The target is a fimbrial protein from Pseudomonadota.

Target sequence: MNANPNRNFRMNVTGLEKLRYVACSSTLSISPKTVSFGAVASREAEMGKTIVERPFSITANKTCNSVYGLNARLSAVNASVSNADTLVPNDNPSVGIRLLDQQDSQRPLVFDREFVLVAPSPDQVVVKNFLAQLRWSTSQPKLGKFNAAATVDVYYK

Starting antibody Fv, with VH and VL each numbered sequentially: VH: EVKLVESGGGLVQPGGSRKLSCAASGFTFSDNRMAWVRQAPGKGPEWVAFIGLDNGLKYYADTVTGRFTISRENAKNTLYLEMSSLRSEDTAMYYCAREEDIDDYLRVMDYWGQGTSVTVSS VL: DVVMTQTPLSLPVSLGDQASISCRSSQSLVYEDGDNLLHWYLQKPGQSPKLLIYKASNRYSGVPDRFSGSGSGTDFTLKISRVEAEDLGVYFCSQNRKKPYTFGGGTKLEIK

Predicted starting complex, target first:
């Protein structure tokens, strides 16, 4: 059998590296900058059904007063938000993307709502691990490529 | 009827290798995250490894990292655990388990197979 | 790692008795939405564990209503209102609030 991937479900998460810092030389990096979901071979699409999950991480480097925290807020780019937690690509609304905190819980991050990215601590380097969860948003998907992105705004706390 | 059947266990010398298999039926295997969990005699269960919906997402317990490899073949409805550099403390009943979504975000191991025994003896 | 401690280790009962099993975690299992990510399993002799209770107090499908769970934070209790012969075995609590996911050492429910 030819196991050729289904190219219709490729997606990139972009813009996560566009974090804004406020003073004190704090930096954030995102790895990988683009999350590719690859091909999915499924005959049964169902609304809300998870297709695949891919890891990514955000590393915070704190270079001034190390006992401060960072909060964040996610905003969609070239996509809409459904159910507060699902990024729906404008170029293929057959799918949705949730961002999950893989270290402490399985609950999806809520867009346009401030959340704790890095709790206050003495650590100068903090790695936060996430999953990008691809899911169906219809039982009758349209095949095709898609891209979605989010902007992460950062606040000192 | 959900069914998970483990195989490939047995006696092995320290430093040896084993490949465990878990055959799944009665549900859509590719829709579920899967895990291996082991239980030494008289002790509580210990998770060993998790795998996502494909081979692109894998996690291991610190006690097995570098020695064990979890994998799946969705076309064959089969989960695997390749074990190498086996030690006496790896002696246990090995279960495969499916992780099921409850309440949209909560994932629990709601069905466990009957297990296959691995004994590592000198 | 989150350490799960169960008491008692062994609980002898007569059929028809109430039974109560305790589980304590080394860290809070409360999630931001108020849910407690603590679960209970029963392992009957010669069998694999079966899910009984999820999120501290919710009975899994097919579990009789004589089983009830309670507790919050770090202290949890499983109660059996009238012990039946099929309830005998080893009970485990587990948490999936924080990786690595961990289990208690077990409580054996056995006949006096």
């Amino acid at each position: 059998m030819n196991a050729n991937p289904n190219r219709n479900f490729r997606m990139n998460v972009t813009g996560l590296e566009k974090l804004r810092y406020v003073a004190c030389s704090s930096t954030l990096s995102i790895s990988p900058k683009t999350v590719s979901f690859g091909a999915v071979a499924s005959r049964e699409a169902e609304m809300g059904k998870t297709i695949v999950e891919r890891p990514f991480s955000i590393t915070a480097n704190k270079t001034c007063n190390s006992v401060y925290g960072l909060n964040a807020r996610l905003s969609a780019v070239n996509a809409s938000v459904s159910n507060a937690d699902t990024l729906v690509p404008n170029d293929n609304p057959s799918v949705g993307i949730r961002l999950l905190d893989q270290q402490d819980s399985q609950r999806p991050l809520v867009f346009d709502r401030e959340f704790v990215l890095v709790a206050p601590s003495p650590d100068q380097v903090v790695v936060k691990n996430f999953l990008a969860q691809l899911r169906w948003s219809t039982s009758q998907p349209k095949l095709g490529k898609f891209n979605a992105a989010a902007t992460v705004d950062v606040y000192y706390k | 009827e959900v069914k998970l059947v483990e195989s490939g266990g047995g006696l092995v010398q320290p430093g040896g290798s084993r490949k465990l298999s878990c055959a799944a039926s009665g549900f859509t295997f590719s829709d579920n995250r899967m895990a291996w969990v082991r239980q030494a005699p008289g002790k509580g269960p210990e998770w060993v490894a998790f795998i996502g919906l494909d081979n692109g997402l894998k996690y291991y317990a610190d006690t097995v990292t570098g020695r064990f490899t979890i994998s799946r073949e969705n076309a064959k409805n089969t989960l695997y655990l390749e074990m190498s550099s086996l030690r006496s403390e790896d002696t246990a009943m090995y279960y495969c388990a499916r992780e099921e979504d409850i309440d949209d975000y909560l994932r629990v191991m709601d069905y466990w197979g009957q297990g296959t025994s691995v004994t590592v003896s000198s | 790692d989150v350490v799960m401690t169960q008491t008692p280790l062994s609980l002898p009962v007569s059929l028809g008795d109430q039974a109560s099993i305790s589980c304590r975690s080394s860290q809070s299992l409360v999630y931001e939405d108020g849910d407690n990510l603590l679960h209970w399993y029963l392992q009957k002799p010669g069998q694999s564990p079966k899910l009984l209770i999820y999120k501290a107090s919710n009975r899994y499908s097919g579990v009789p209503d004589r089983f009830s769970g309670s507790g919050s934070g770090t202290d949890f209790t499983l109660k059996i209102s009238r012990v039946e012969a099929e309830d005998l075995g080893v009970y485990f609590c587990s948490q999936n609030r924080k990786k690595p996911y961990t289990f208690g050492g077990g409580t054996k429910l056995e006949i006096k």

Every structure described here, and every gain or loss, is a computational estimate rather than a measurement.

The first mutant is VH R107T, and its predicted effect is negative. In the starting design, this CDR-H3 arginine forms a salt bridge with target Glu53. Threonine is short and uncharged, so it probably cannot stand in, and the mutant has no reliably modelled binding position.

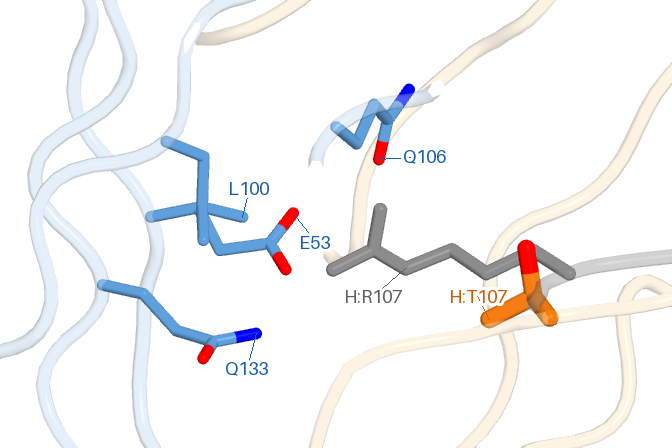
VH R107T with target Glu53, Leu100, Gln106 and Gln133; the old side chain is gray, the new one orange and the target's residues blue. Dashes in these pictures mark polar contacts in a single prediction; the text goes by what most predictions agree on, which may be fewer bonds.

VH D54Y/D104A combined with VL K98R has a strongly negative predicted effect. The original residues, in CDR-H2, CDR-H3 and CDR-L3, form salt bridges with target Arg54, Arg135 and Asp104, respectively. Removing two acids that face arginines is a plausible cause, but the new complex is uncertain and no mutation can be singled out.

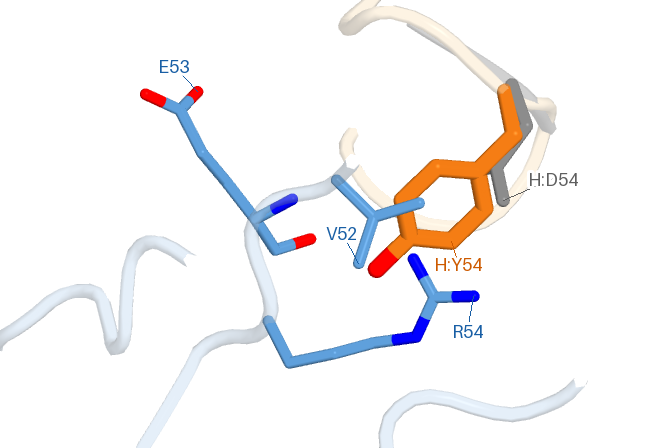
VH D54Y, laid onto the earlier design's pose, with target Val52, Glu53 and Arg54.

For VH D104G alone, the predicted effect is negative. Glycine gives up the charge that pairs with target Arg135 and may also loosen CDR-H3, though the mutant cannot be placed dependably on the target.

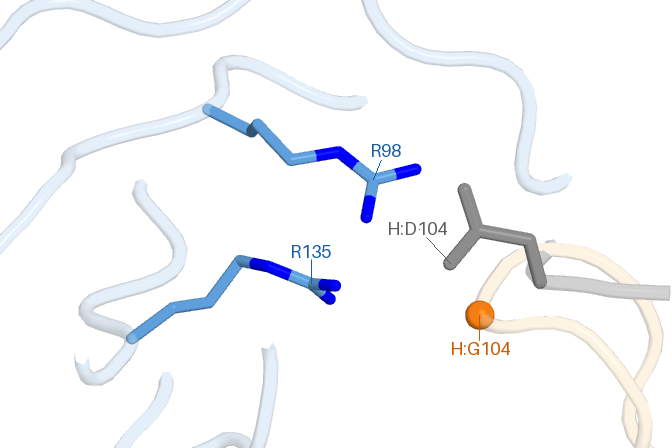
VH D104G with target Arg98 and Arg135.

VL Y31W, in CDR-L1, comes out negative in the prediction. Tyrosine rests against target Ser105 and Arg107. Tryptophan is bulkier and lacks the hydroxyl, which may suit this polar loop less well, but its contacts are uncertain. The starting Fv remains the working design.

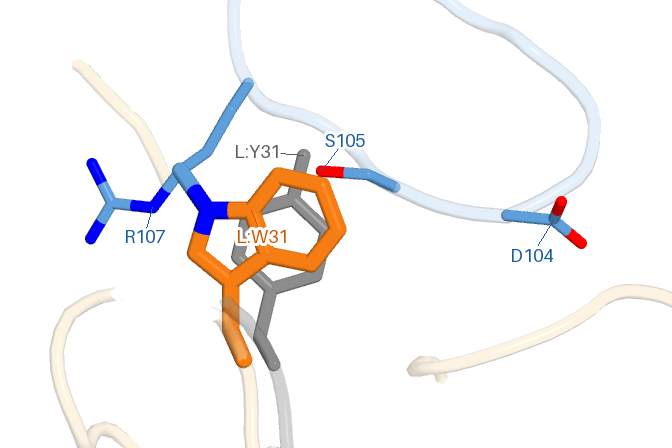
VL Y31W with target Asp104, Ser105 and Arg107.

Together, VH G56A/E100A and VL R97K have a positive predicted effect. In CDR-H2, Ala56 packs against target Arg54, which glycine only grazes. VH position 100 makes no lasting contact before or after, and VL Lys97 touches target Asp104 more lightly than arginine does. Meanwhile, VH Tyr105 gains a hydrogen bond to target Asp85 and packing against target Arg98 and Pro108. The credit cannot be divided here, and all three mutations enter the working design.

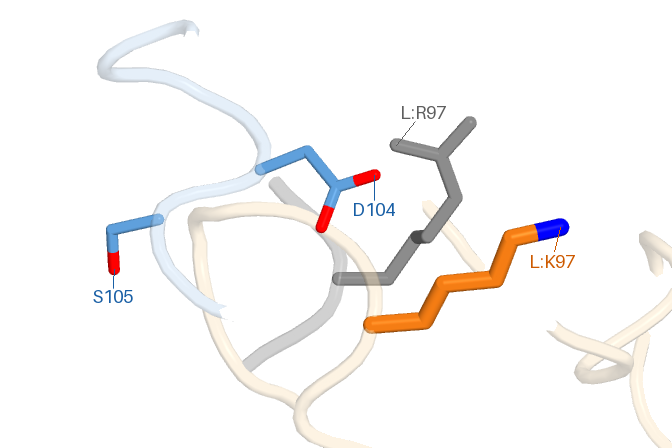
VL R97K with target Asp104 and Ser105.

With VH Y59A, the predicted effect is negative. This CDR-H2 tyrosine both hydrogen-bonds to and leans on target Gln102, while alanine, apparently too short, holds no contact. VL Lys99 also loses its hydrogen bond to target Ser105.

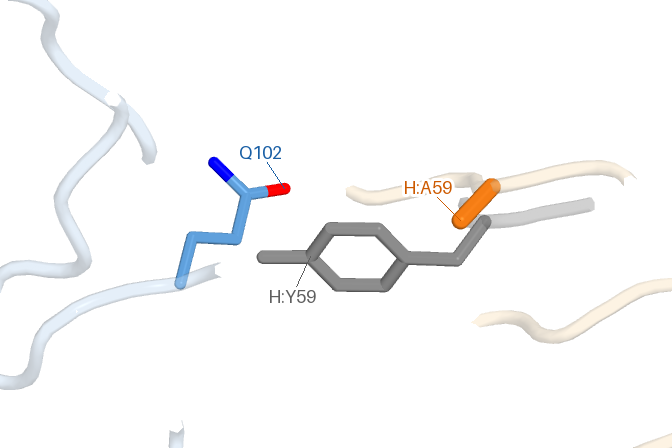
VH Y59A with target Gln102.

VL E32D, in CDR-L1, has a strongly positive predicted effect and is carried forward. The glutamate, initially paired with target Arg107, has no stable partner in the working design, and the shorter aspartate only brushes target Arg113. That local change hardly explains the gain. A shift in how the Fv sits may matter more, since VH Leu57 now meets target Gln102, and VH Tyr59 gains packing and a hydrogen bond with target Gln103.

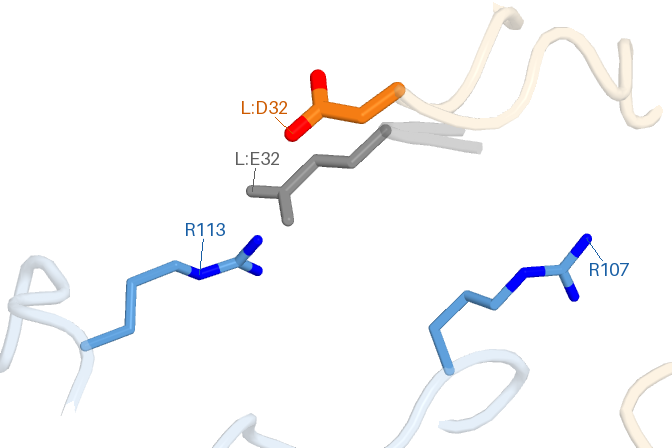
VL E32D with target Arg107 and Arg113.

The predicted effect of VL N96S, in CDR-L3, is strongly negative. Serine loses only a faint contact with target Gln106, but the newly gained contacts of VH Leu57 and Tyr59 vanish too. Added packing by VH Tyr105 and VL Tyr31 does not compensate. Asparagine may therefore support the interface indirectly.

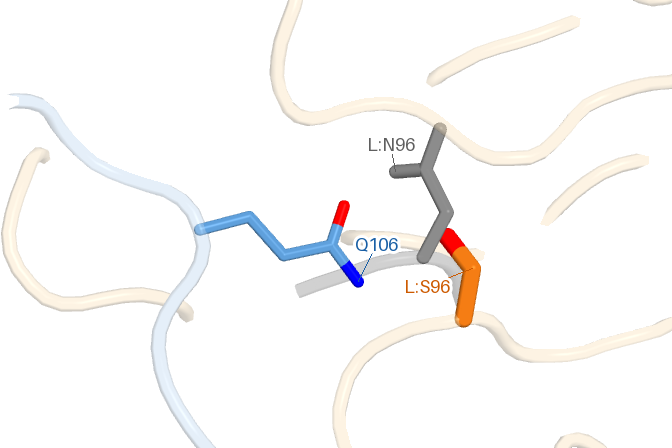
VL N96S with target Gln106.

VH A56G restores the original glycine, with a strongly negative predicted effect. Packing against target Arg54 gives way to a glancing contact with target Pro55. VH Leu57 shifts from target Gln102 to Pro55, and VH Tyr59 lets go of target Gln103, although VH Arg107 regains its bridge to target Glu53. This mutant isolates the value of alanine, whose methyl group probably adds packing and steadies the loop.

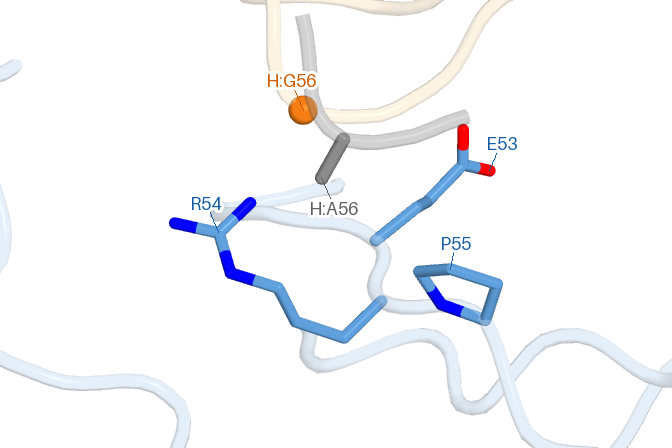
VH A56G with target Glu53, Arg54 and Pro55.

On its own, VL K98R gives a positive predicted effect and joins the working design. Lysine by now only skims target Gln103, whereas arginine lies against it and forms a hydrogen bond. Its flat guanidinium group, rich in hydrogen-bond donors, seems well matched to the glutamine amide.

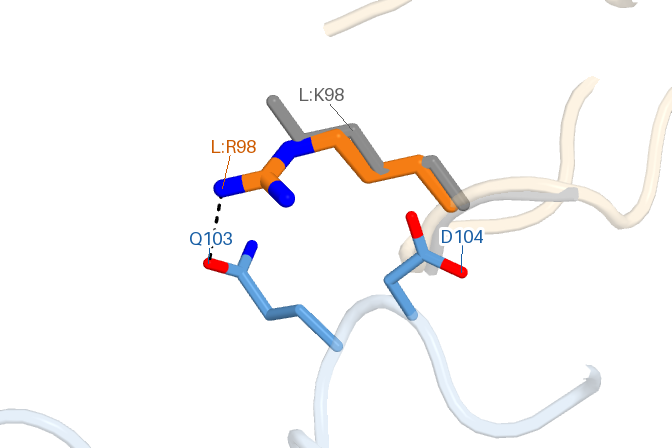
VL K98R with target Gln103 and Asp104.

At the same position, VL R98N is predicted to have a strongly negative effect. Asparagine can form hydrogen bonds but scarcely reaches target Gln103, suggesting that length matters. VL Lys99 also stops packing on that glutamine, VH Tyr105 loses a backbone hydrogen bond to target Arg107, and VH Asp31 ends up near the like charge of target Glu44.

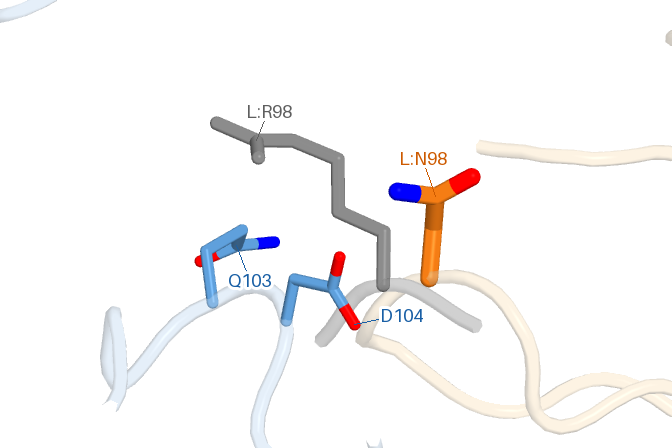
VL R98N with target Gln103 and Asp104.

The next mutant carries VH A56V/L106V and VL R98K, and the predicted effect is negative. VH Val56 packs against target Arg54 and Pro55, VH position 106 stays peripheral, and VL Lys98 loses arginine's hold on target Gln103. VL Asn96 gains a backbone hydrogen bond, but VH Tyr105 and VL Tyr31 lose hydrogen bonds to the target. The return to lysine likely contributes; neither valine can be judged separately.

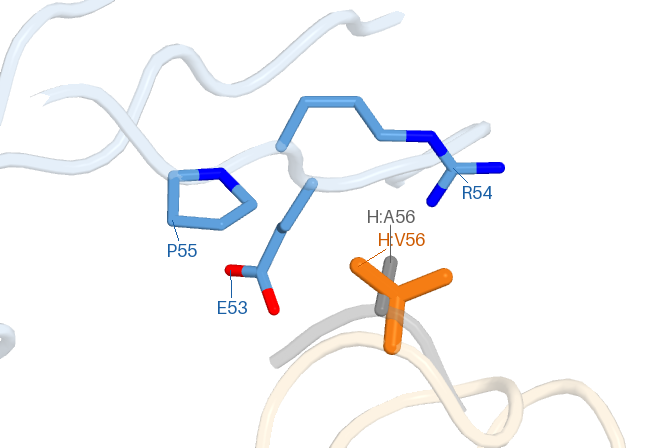
VH A56V with target Glu53, Arg54 and Pro55.

For VH D31G, in CDR-H1, the prediction is strongly negative. The salt bridge with target Lys49 disappears, and glycine offers nothing in its place. VH Ala56 also loses its packing on target Arg54, and VH Tyr59 and VL Arg98 each lose an interaction with target Gln103. The charge pair may thus help position the whole Fv.

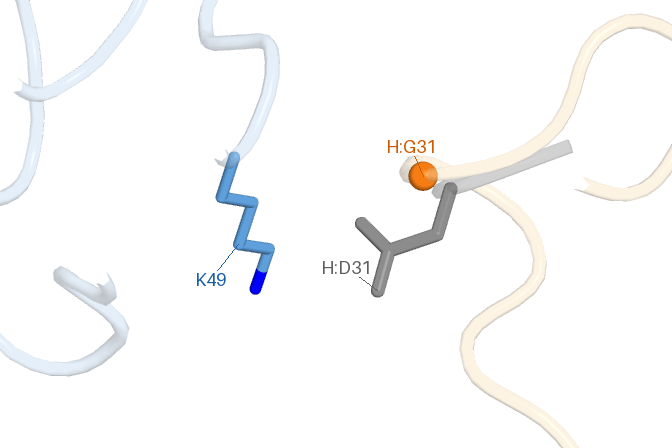
VH D31G with target Lys49.

VH A56Y with VL R98N/K99T produces a strongly negative predicted effect. In the working design, VH Ala56 sits against target Arg54, VL Arg98 holds target Gln103, and VL Lys99 hydrogen-bonds with target Gln102, Gln103 and Ser105. The mutant yields no trustworthy complex. VL R98N is already unfavorable alone, so any added cost from the bulky tyrosine or short threonine is conjecture.

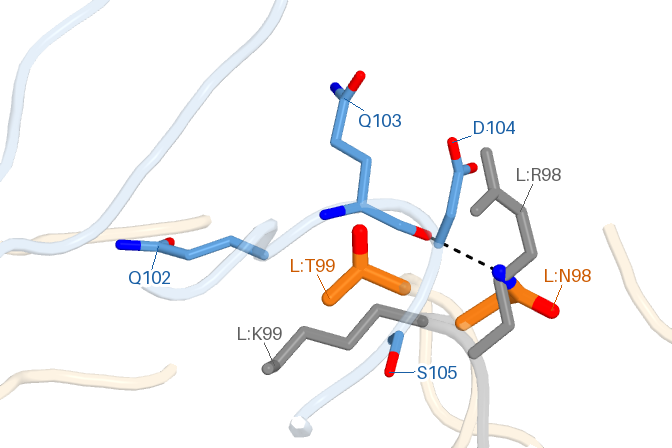
VL R98N/K99T with target Gln102, Gln103, Asp104 and Ser105.

The best design overall carries VH G56A/E100A and VL E32D/R97K/K98R. Their combined predicted effect relative to the start is strongly positive, and the interface is modelled with confidence.

Final sequence: VH: EVKLVESGGGLVQPGGSRKLSCAASGFTFSDNRMAWVRQAPGKGPEWVAFIGLDNALKYYADTVTGRFTISRENAKNTLYLEMSSLRSEDTAMYYCAREADIDDYLRVMDYWGQGTSVTVSS VL: DVVMTQTPLSLPVSLGDQASISCRSSQSLVYDDGDNLLHWYLQKPGQSPKLLIYKASNRYSGVPDRFSGSGSGTDFTLKISRVEAEDLGVYFCSQNKRKPYTFGGGTKLEIK

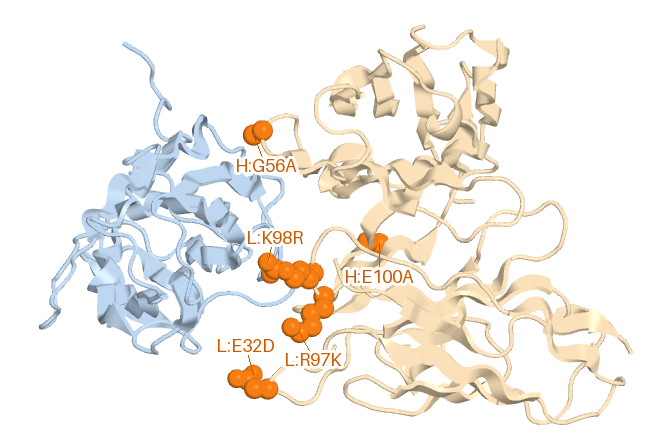
The whole final complex, with the target pale blue, the binder pale orange and side chains that differ from the start as orange spheres.

Against this target, the predictions favor complementary charges around a core of packing and hydrogen bonds. Acids at VH 31 and 54 meet target Lys49 and Arg54, while VL Asp32 pairs with target Arg113, and VL Asp33 and Asp35 with target Arg107. Basic VH Arg33 and VL Lys97 answer target Glu53 and Asp104.

The target loop from Gln102 to Pro108 is best served by tyrosines at VH 59, VH 105 and VL 31, and by long hydrogen-bond donors: VH Arg107, VL Arg98 and VL Lys99. Alanine is preferred to glycine at VH 56, and asparagine to serine at VL 96. The predictions argue against stripping the acids from VH 31 or 104, shortening VH Tyr59, VH Arg107 or VL Arg98, and enlarging VL Tyr31 to tryptophan. Above all, they favor keeping hold of target Gln103, where lost contacts accompany several of the largest setbacks.